# Fitting an antibody to the loops of a PASTA domain

How does an antibody grip a surface rich in glycine, proline and acidic side chains? Exposed backbone needs well-aimed hydrogen bonds, charges are costly to bury without partners, and nonpolar patches need a close fit. That is the problem posed by this site on a PASTA domain-containing protein from Pseudonocardiaceae.

Target sequence: MTHTEVPHLVGLTVRQARTTGHDAGVVVTSRDLDGPPLGELTWPGTWVVTAQDPAAGRRVPRGTPVMIDFEERPPVPG

Starting antibody Fv: VH: QVQLVQSGAEVKKPGASVKVSCKAFGYTFTSYSIHWVRQAPGQGLEWVGWINGYSGNTNYAQKFQGRVTMTRDTSISTAYMELSRLRSDDTAVYYCARQSGDLGVMRIWGQGTMVTVSS VL: DIQMTQSPSSVSASVGDRVTIACRASESVYLILNWYQQRPGKAPQLLIYAANNLVSGVPSRFSGSGSGTDFTLTINSLQPEDFATYYCQQSWNIPLTFGGGTKLEIK

This is the structural model for those sequences.
Amino acid sequence: MTHTEVPHLVGLTVRQARTTGHDAGVVVTSRDLDGPPLGELTWPGTWVVTAQDPAAGRRVPRGTPVMIDFEERPPVPG
Amino acid sequence: QVQLVQSGAEVKKPGASVKVSCKAFGYTFTSYSIHWVRQAPGQGLEWVGWINGYSGNTNYAQKFQGRVTMTRDTSISTAYMELSRLRSDDTAVYYCARQSGDLGVMRIWGQGTMVTVSS
Amino acid sequence: DIQMTQSPSSVSASVGDRVTIACRASESVYLILNWYQQRPGKAPQLLIYAANNLVSGVPSRFSGSGSGTDFTLTINSLQPEDFATYYCQQSWNIPLTFGGGTKLEIK
């Protein structure tokens, strides 16, 4: 088994996206190689995936990096 | 700028221990893991293990399990690697390196610490 | 543990040449294979991550290819500053492991 299908990550929280990617055999990461891992960039709060590359549904080798963009979900107005 | 600065060279006898320090500058120490990689003279690179800067959790290559201890002091942004029961084939340059991103790559390296084990 | 085998162990080439370096993993590392350059007396420096992604600031004459167990680093139009030893490294499984290195000598 050498290939997998890129999962749909847009709209998931970054935490959900990382788990979904791992289960599919891809590595979800930010675009900034020099920066901290996603776990640090998306803490505290809730962060939602806004874009991914490669796109969902593409057949790729297992281990392919999937780069995501993300934004913090606004806190509920109090 | 981001850098890692290691302690100076060490000369040890077989059976002794050595503790190498790695001080981080220019970034939030607790946001990254530190890897330790060694290189015997004229030889290739060998991964020793890593420590998570925030949690202090470690993972060691099986070859070093039981002889290596990695720790850190977050108050001074410093990671440590201690290797015990030294033998001559532990003679090497020991590097610390910061993991960058999520792909297990080491982009920021210390200058290396020569540890010589000789009778 | 995943063993990484590099070949050749050394190579001599002239400025302007195209050089290829091979790296083979004992089991699949998928695309999670990185390349480092180490100049004499210096720490390693990352060139390529995840098989074929060039690190920002690395000259475009460097490229990587391969997947699974077989990987290649290529240097097109070799320059004098490319004199160094090159290492592949897998980060798919713990422990992380490196190839034995390829020393590139420029004539």
């Amino acid at each position: 088994m050498t290939h997998t299908e890129v999962p749909h990550l847009v709209g998931l929280t970054v935490r959900q996206a990382r788990t979904t990617g791992h289960d599919a055999g891809v590595v979800v990461t930010s675009r900034d190689l020099d920066g901290p891992p996603l776990g640090e960039l998306t803490w505290p709060g809730t962060w939602v995936v806004t874009a991914q590359d490669p796109a969902a549904g593409r057949r790729v080798p297992r281990g392919t990096p999937v780069m995501i963009d993300f934004e913090e979900r606004p806190p509920v107005p109090g | 700028q981001v850098q890692l600065v290691q302690s100076g060279a060490e000369v040890k006898k077989p059976g002794a221990s050595v503790k190498v320090s790695c001080k981080a500058f220019g970034y939030t120490f607790t946001s990254y893991s530190i890897h330790w990689v060694r290189q015997a003279p004229g030889q290739g690179l060998e991964w020793v293990g890593w420590i998570n800067g925030y949690s202090g959790n470690t993972n060691y290559a099986q070859k070093f399990q039981g002889r290596v201890t990695m720790t850190r002091d977050t108050s001074i942004s410093t990671a440590y690697m201690e290797l015990s029961r030294l033998r001559s084939d532990d003679t090497a340059v020991y590097y610390c390196a910061r993991q960058s991103g999520d792909l297990g790559v080491m982009r920021i390296w210390g200058q290396g610490t020569m540890v010589t084990v000789s009778s | 543990d995943i063993q990484m085998t590099q070949s050749p162990s050394s190579v001599s080439a002239s400025v302007g040449d195209r050089v290829t370096i091979a790296c083979r993993a004992s089991e699949s590392v998928y695309l999670i294979l990185n390349w480092y350059q180490q100049r004499p007396g210096k720490a390693p420096q990352l060139l390529i991550y995840a098989a074929n992604n060039l690190v920002s600031g690395v000259p475009s004459r460097f490229s990587g290819s391969g997947s699974g167990t077989d990987f290649t680093l290529t240097i097109n139009s070799l320059q004098p500053e490319d004199f160094a030893t090159y290492y592949c490294q897998q980060s798919w499984n713990i422990p992380l492991t490196f190839g034995g290195g390829t020393k590139l000598e420029i004539k």

All structures and binding outcomes here are computed, not measured. Numbering is sequential along each chain, and antibody residues are marked VH or VL.

Initially, the VH CDR-H3 loop lies along target Leu33 to Leu38, while VL CDR-L1 meets the region around target Arg62. Each trial mutates the working design, meaning the best one so far.

## Trial 1

Problem: Does VH Ser31 to Asn with VL Ala50 to Ile strengthen, weaken or preserve binding?

Solution: It weakens binding, by this estimate. These small residues rest against target Pro36 and Pro65, respectively. Larger ones may crowd the prolines, but the variant has no reliable pose to confirm this.

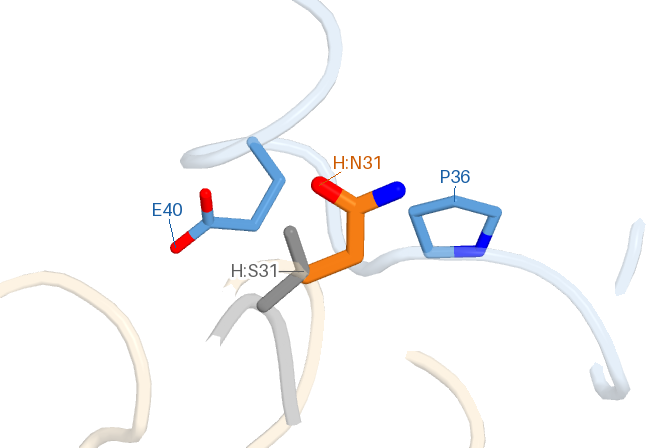
VH Ser31 to Asn near target Pro36 and Glu40, with the old side chain gray, the new one orange and target residues blue. In every panel, a dashed line is a polar contact in that particular model; the text goes by what most predictions agree on, which may be fewer bonds.

## Trial 2

Problem: Will VH Arg107 to Gly with VL Tyr30 to Arg make binding worse?

Solution: Yes, it is predicted to be worse, and the model cannot place the variant with confidence. Glycine cannot keep the salt bridge from VH Arg107 to target Asp34, while the new VL arginine may repel target Arg62, which the tyrosine touches.

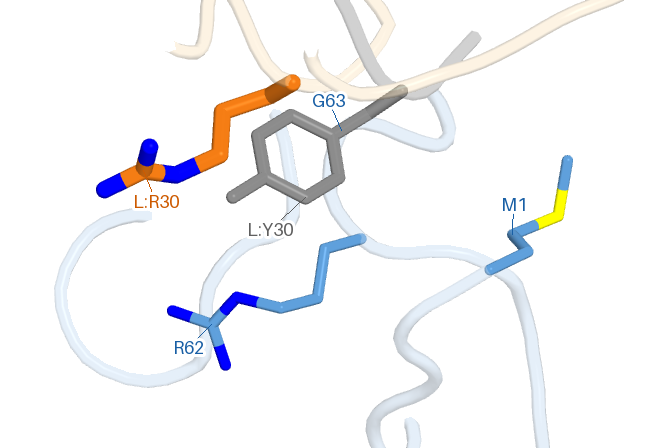
VL Tyr30 to Arg near target Met1, Arg62 and Gly63.

## Trial 3

Problem: What impact do VH Leu103 to Phe and VH Val105 to Thr have on binding strength?

Solution: Predicted strength is about the same, so neither CDR-H3 mutation is kept. Phenylalanine retains target Val27 and Pro65 and adds Thr29, while threonine gives up target Leu33. Gains and losses may cancel.

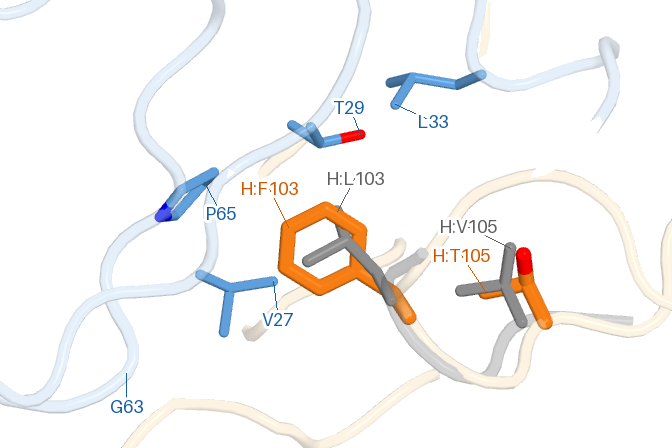
VH Leu103 to Phe and Val105 to Thr near target Val27, Thr29, Leu33 and Pro65.

## Trial 4

Problem: What do VH Ser31 to Thr and VL Tyr30 to Asp do to binding?

Solution: They are predicted to impair it. The original residues touch target Pro36 and Arg62, respectively. Aspartate might seem a natural partner for arginine, but no dependable complex emerges, leaving the cause unresolved.

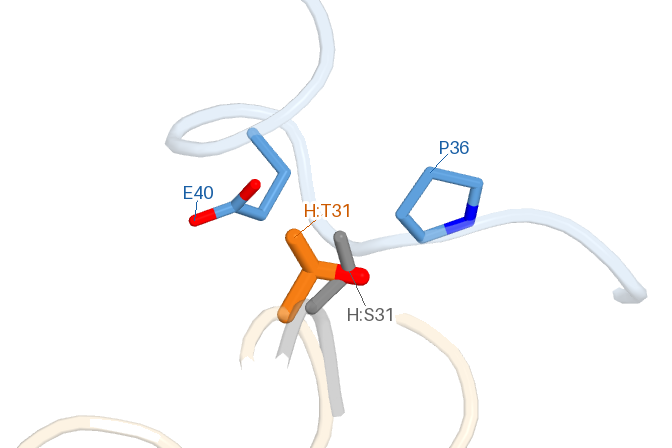
VH Ser31 to Thr, overlaid near target Pro36 and Glu40.

## Trial 5

Problem: How do VH Arg98 to Ser, VH Ser100 to Arg, VL Tyr30 to Asp and VL Ile32 to Asn alter the interaction?

Solution: The modelled interaction is diminished, and its geometry is uncertain. The original VH pair contacts target Asp34, and the VL pair covers target Arg62, Val27 and Gly63. Disturbing either patch could be responsible.

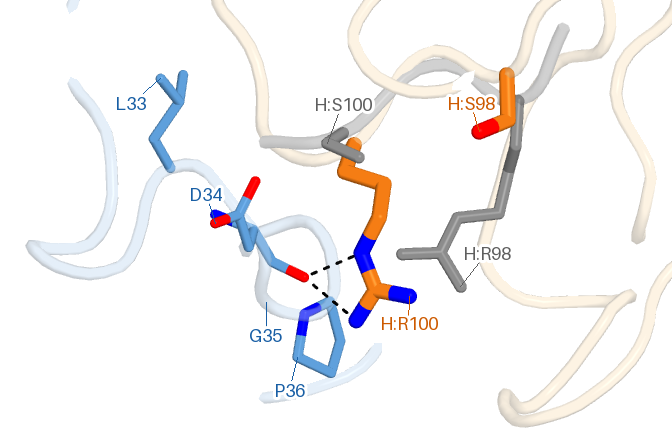
VH Ser100 to Arg and Arg98 to Ser near target Leu33 through Pro36.

## Trial 6

Problem: Should VH Asn52 to Ser and VH Tyr54 to Asn go into affinity maturation?

Solution: Yes, predicted binding improves greatly, and this becomes the working design. Neither original CDR-H2 residue holds a steady contact. Now VH Ser52 hydrogen-bonds to target Glu40, while VH Asn54 bonds to the backbone of target Glu40 and Trp43 and rests against that tryptophan.

VH Ser55 also reaches target Trp43, and VL Trp92 engages target His22, although VH Arg98 and Val105 lose their contacts. Shorter polar side chains plausibly let CDR-H2 approach the exposed backbone, but the credit belongs to the pair.

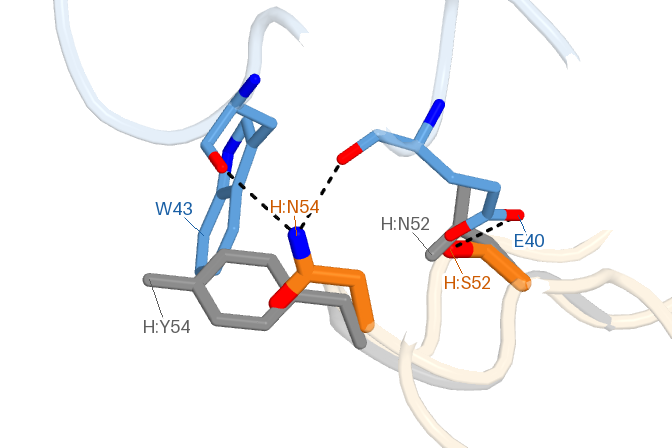
VH Tyr54 to Asn and Asn52 to Ser, overlaid near target Glu40 and Trp43.

## Trial 7

Problem: Does VH Ser55 to Phe with VH Asp102 to Ile strengthen, weaken or preserve binding?

Solution: It weakens binding sharply, by this estimate. In CDR-H3, isoleucine touches target Val28 and Thr29 but cannot reproduce aspartate's salt bridge to target Arg18 or its hydrogen bond to the target Leu38 backbone. Phenylalanine meets target Pro44 instead of Trp43. The antibody shifts, and VH Asn54 loses its hold on the target backbone.

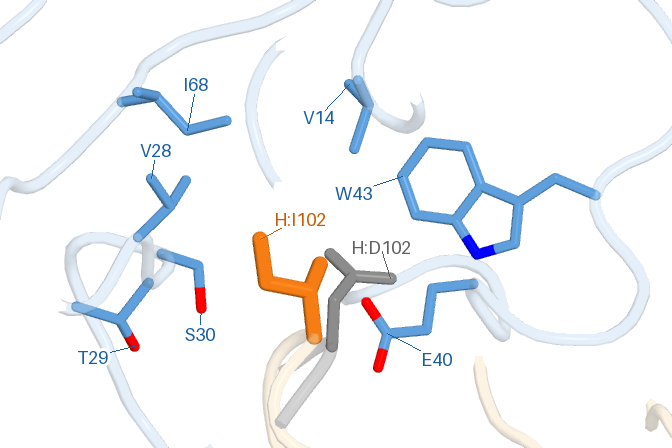
VH Asp102 to Ile, overlaid near target Val28, Thr29 and Ser30.

## Trial 8

Problem: Will a variant with VH Asn54 to Tyr and VH Ser55 to Asp bind worse?

Solution: Yes, far worse in the prediction. The restored tyrosine touches and hydrogen-bonds to target Trp43 but lacks asparagine's backbone bonds. Aspartate finds no steady partner, and VH Ser52 releases target Glu40. Simply touching the tryptophan appears insufficient.

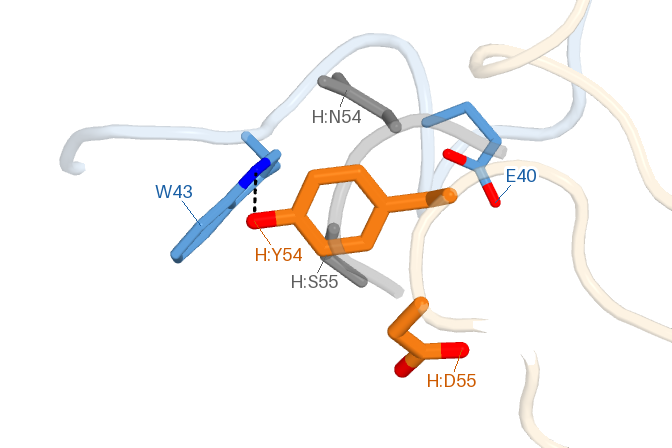
VH Asn54 to Tyr and Ser55 to Asp near target Glu40 and Trp43.

## Trial 9

Problem: What impact do VH Asp102 to Phe and VL Trp92 to Leu have on binding strength?

Solution: Computed strength falls steeply, with no trustworthy pose. Phenylalanine's side chain cannot make aspartate's polar contacts, and leucine probably covers less of target His22, Gly25, Val26 and Val27 than the CDR-L3 tryptophan does.

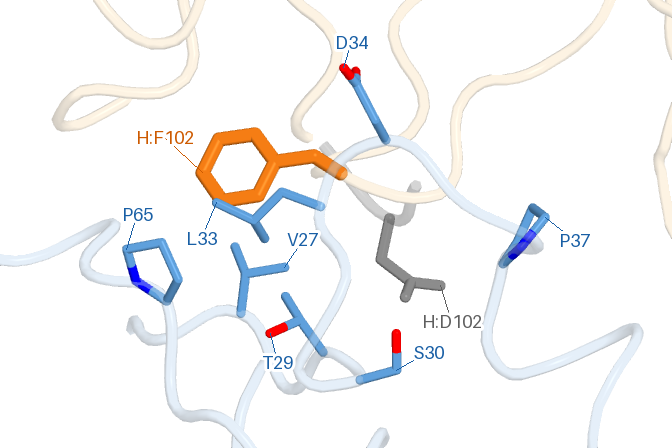
VH Asp102 to Phe, overlaid near target Thr29, Leu33 and Pro37.

## Trial 10

Problem: What do VH Gly101 to Val and VL Asn93 to Thr do to binding?

Solution: They severely impair predicted binding. Valine keeps the backbone hydrogen bond to target Gly35 and adds contact with target Leu33, but threonine drops the bond to target His22. New bonds form around target Leu33 and Asp34 while VH Asn54 loses its own, suggesting that a closer fit in one place costs more in another.

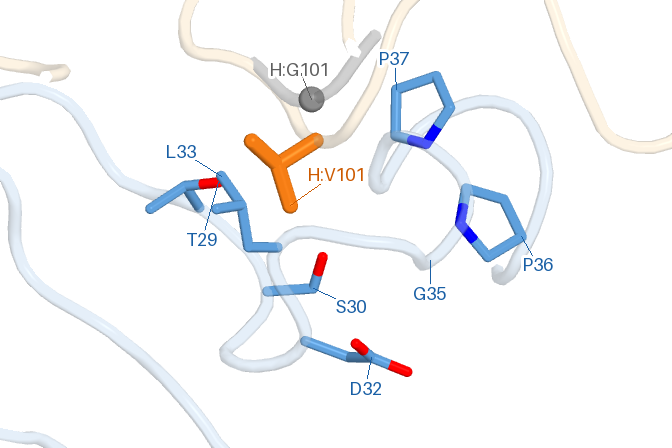
VH Gly101 to Val near target Leu33, Gly35 and Pro37.

## Trial 11

Problem: How do VH Asn54 to Tyr, VH Asp102 to Phe, VL Tyr30 to Leu and VL Trp92 to Leu alter the interaction?

Solution: The predicted interaction is greatly diminished. Two side chains that bond to target backbone disappear, along with the aromatics against target Arg62 and His22. The resulting pose is too uncertain to show which loss matters most.

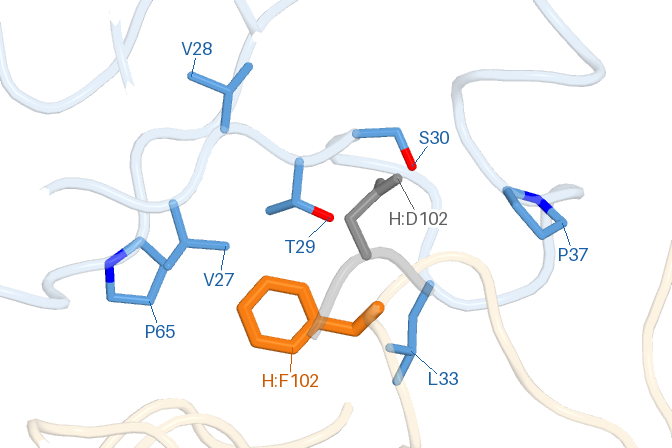
VH Asp102 to Phe near target Val27, Thr29 and Pro37.

## Trial 12

Problem: Should VH Ser33 to Leu, VH Asn54 to Tyr, VL Tyr30 to Asp and VL Ile94 to Leu go into affinity maturation?

Solution: No, expected binding is much weaker, and the model settles on no clear arrangement. Beforehand, VH Ser33 only grazes target Pro37 and Glu40, and VL Ile94 has no stable partner. Losing the established contacts of VH Asn54 and VL Tyr30 is a plausible, unproven cause.

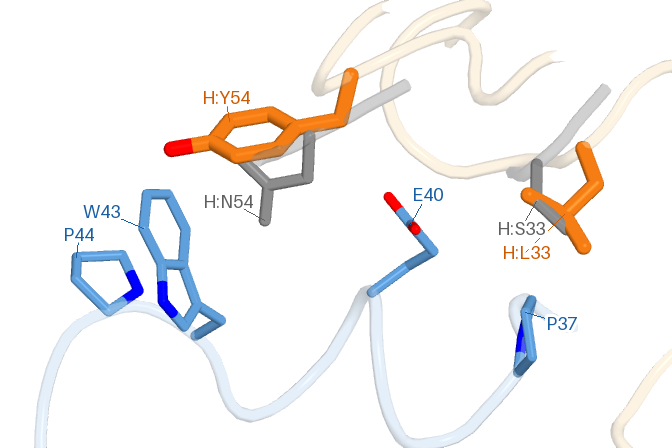
VH Asn54 to Tyr and Ser33 to Leu near target Pro37, Glu40 and Trp43.

## Trial 13

Problem: Do VH Ser33 to Leu, VH Val105 to Tyr, VL Ser91 to Gly and VL Ile94 to Glu strengthen, weaken or preserve binding?

Solution: They strengthen it, by this estimate, and all four enter the working design. Leucine in CDR-H1 settles against target Glu40, which serine only brushes. Tyrosine hydrogen-bonds to target Asp34, where valine makes no lasting contact. Neither VL position steadily touches the target before or after.

Longer reach may explain the gain, though no mutation is tested alone. VH Asp102 loses its salt bridge to target Arg18, so that pairing seems dispensable.

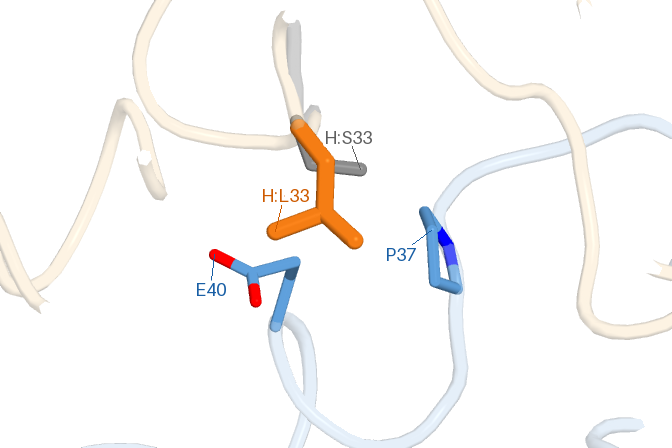
VH Ser33 to Leu near target Pro37 and Glu40.

## Trial 14

Problem: Will VH Leu103 to Val with VL Trp92 to Ser make binding worse?

Solution: Yes, the model rates it far worse. Valine scarcely reaches target Val27, which leucine sits against, and serine abandons the tryptophan's whole patch at target His22 and Gly25 to Val27. This surface appears to need bulk.

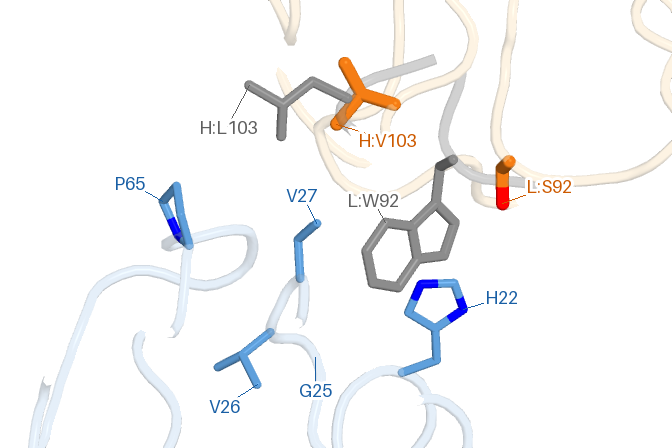
VL Trp92 to Ser and VH Leu103 to Val near target His22 and Gly25 through Val27.

## Trial 15

Problem: What impact do VH Tyr32 to Ile, VH Ser52 to Val, VH Ser55 to Thr and VL Leu31 to Phe have on binding strength?

Solution: Predicted strength drops heavily, leaving no credible pose. Valine cannot replace serine's hydrogen bond to target Glu40. The other mutations may disturb the fit at target Gly35 to Pro37, Trp43 and Gly63.

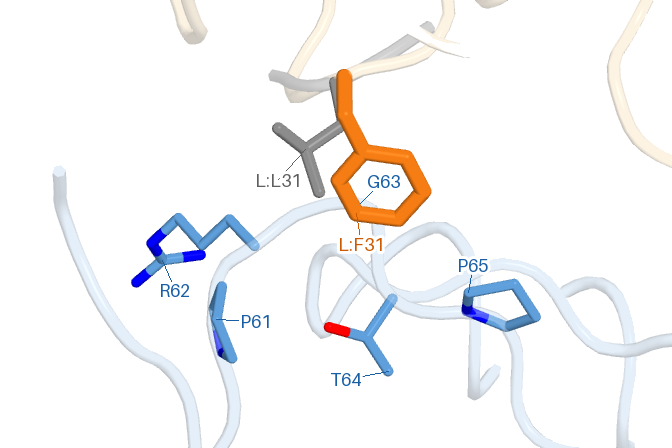
VL Leu31 to Phe, overlaid near target Pro61 through Pro65.

## Trial 16

Problem: What do VH Tyr32 to Phe and VH Ser52 to Asp do to binding?

Solution: They strongly impair modelled binding. Phenylalanine keeps target Gly35 and Pro36 but loses Pro37. Aspartate puts a negative charge beside target Glu40, where serine offers a hydrogen bond. Repulsion could explain why VH Leu33 and Asn54 also lose contacts with that glutamate.

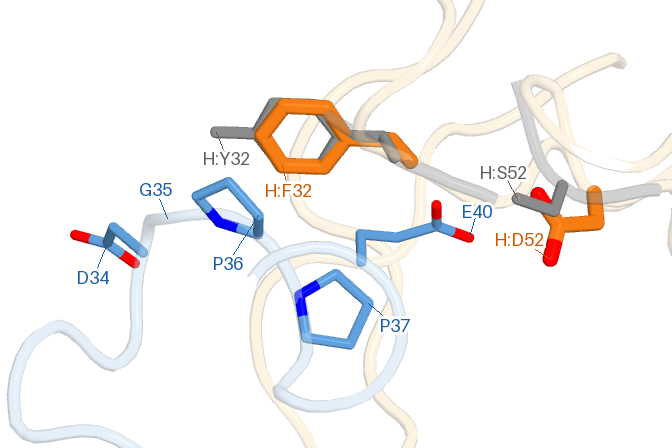
VH Tyr32 to Phe and Ser52 to Asp near target Pro36, Pro37 and Glu40.

## What this target wants

The best design comes from trial 13 and is predicted to bind far better than the start, with a confidently modelled interface. It carries VH Ser33 to Leu, Asn52 to Ser, Tyr54 to Asn and Val105 to Tyr, plus VL Ser91 to Gly and Ile94 to Glu.

Final sequence: VH: QVQLVQSGAEVKKPGASVKVSCKAFGYTFTSYLIHWVRQAPGQGLEWVGWISGNSGNTNYAQKFQGRVTMTRDTSISTAYMELSRLRSDDTAVYYCARQSGDLGYMRIWGQGTMVTVSS VL: DIQMTQSPSSVSASVGDRVTIACRASESVYLILNWYQQRPGKAPQLLIYAANNLVSGVPSRFSGSGSGTDFTLTINSLQPEDFATYYCQQGWNEPLTFGGGTKLEIK

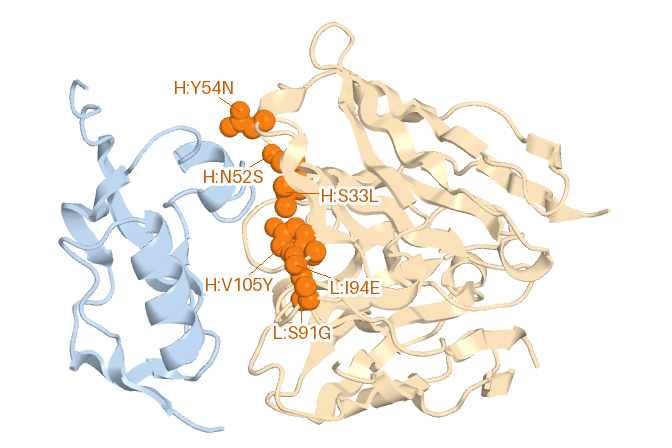
The final complex, with the target pale blue, the antibody pale orange and side chains that differ from the start as orange spheres.

The predictions favor small, neutral, polar side chains at VH 52, 54 and 55, facing target Glu40 and Trp43, with VH Leu33 packing alongside. Along target Asp34 to Leu38, they favor VH Tyr32 against the prolines, VH Gly101 and Asp102 bonding to backbone, and VH Tyr105 and Arg107 pairing with the target aspartate. Large side chains suit the remaining patches: VL Trp92 and VH Leu103 at target Val27, and VL Tyr30 at target Arg62. VL Asn93 adds a hydrogen bond to target His22.

Because the mutations come in groups, these preferences are inferences. The predictions argue against negative charge beside target Glu40, aromatics at VH 54 or 55, hydrophobic replacements for VH Asp102, and shrinking VL Trp92. Above all, they favor preserving the CDR-H2 hydrogen bonds to target backbone, whose loss accompanies large setbacks even when new contacts form elsewhere.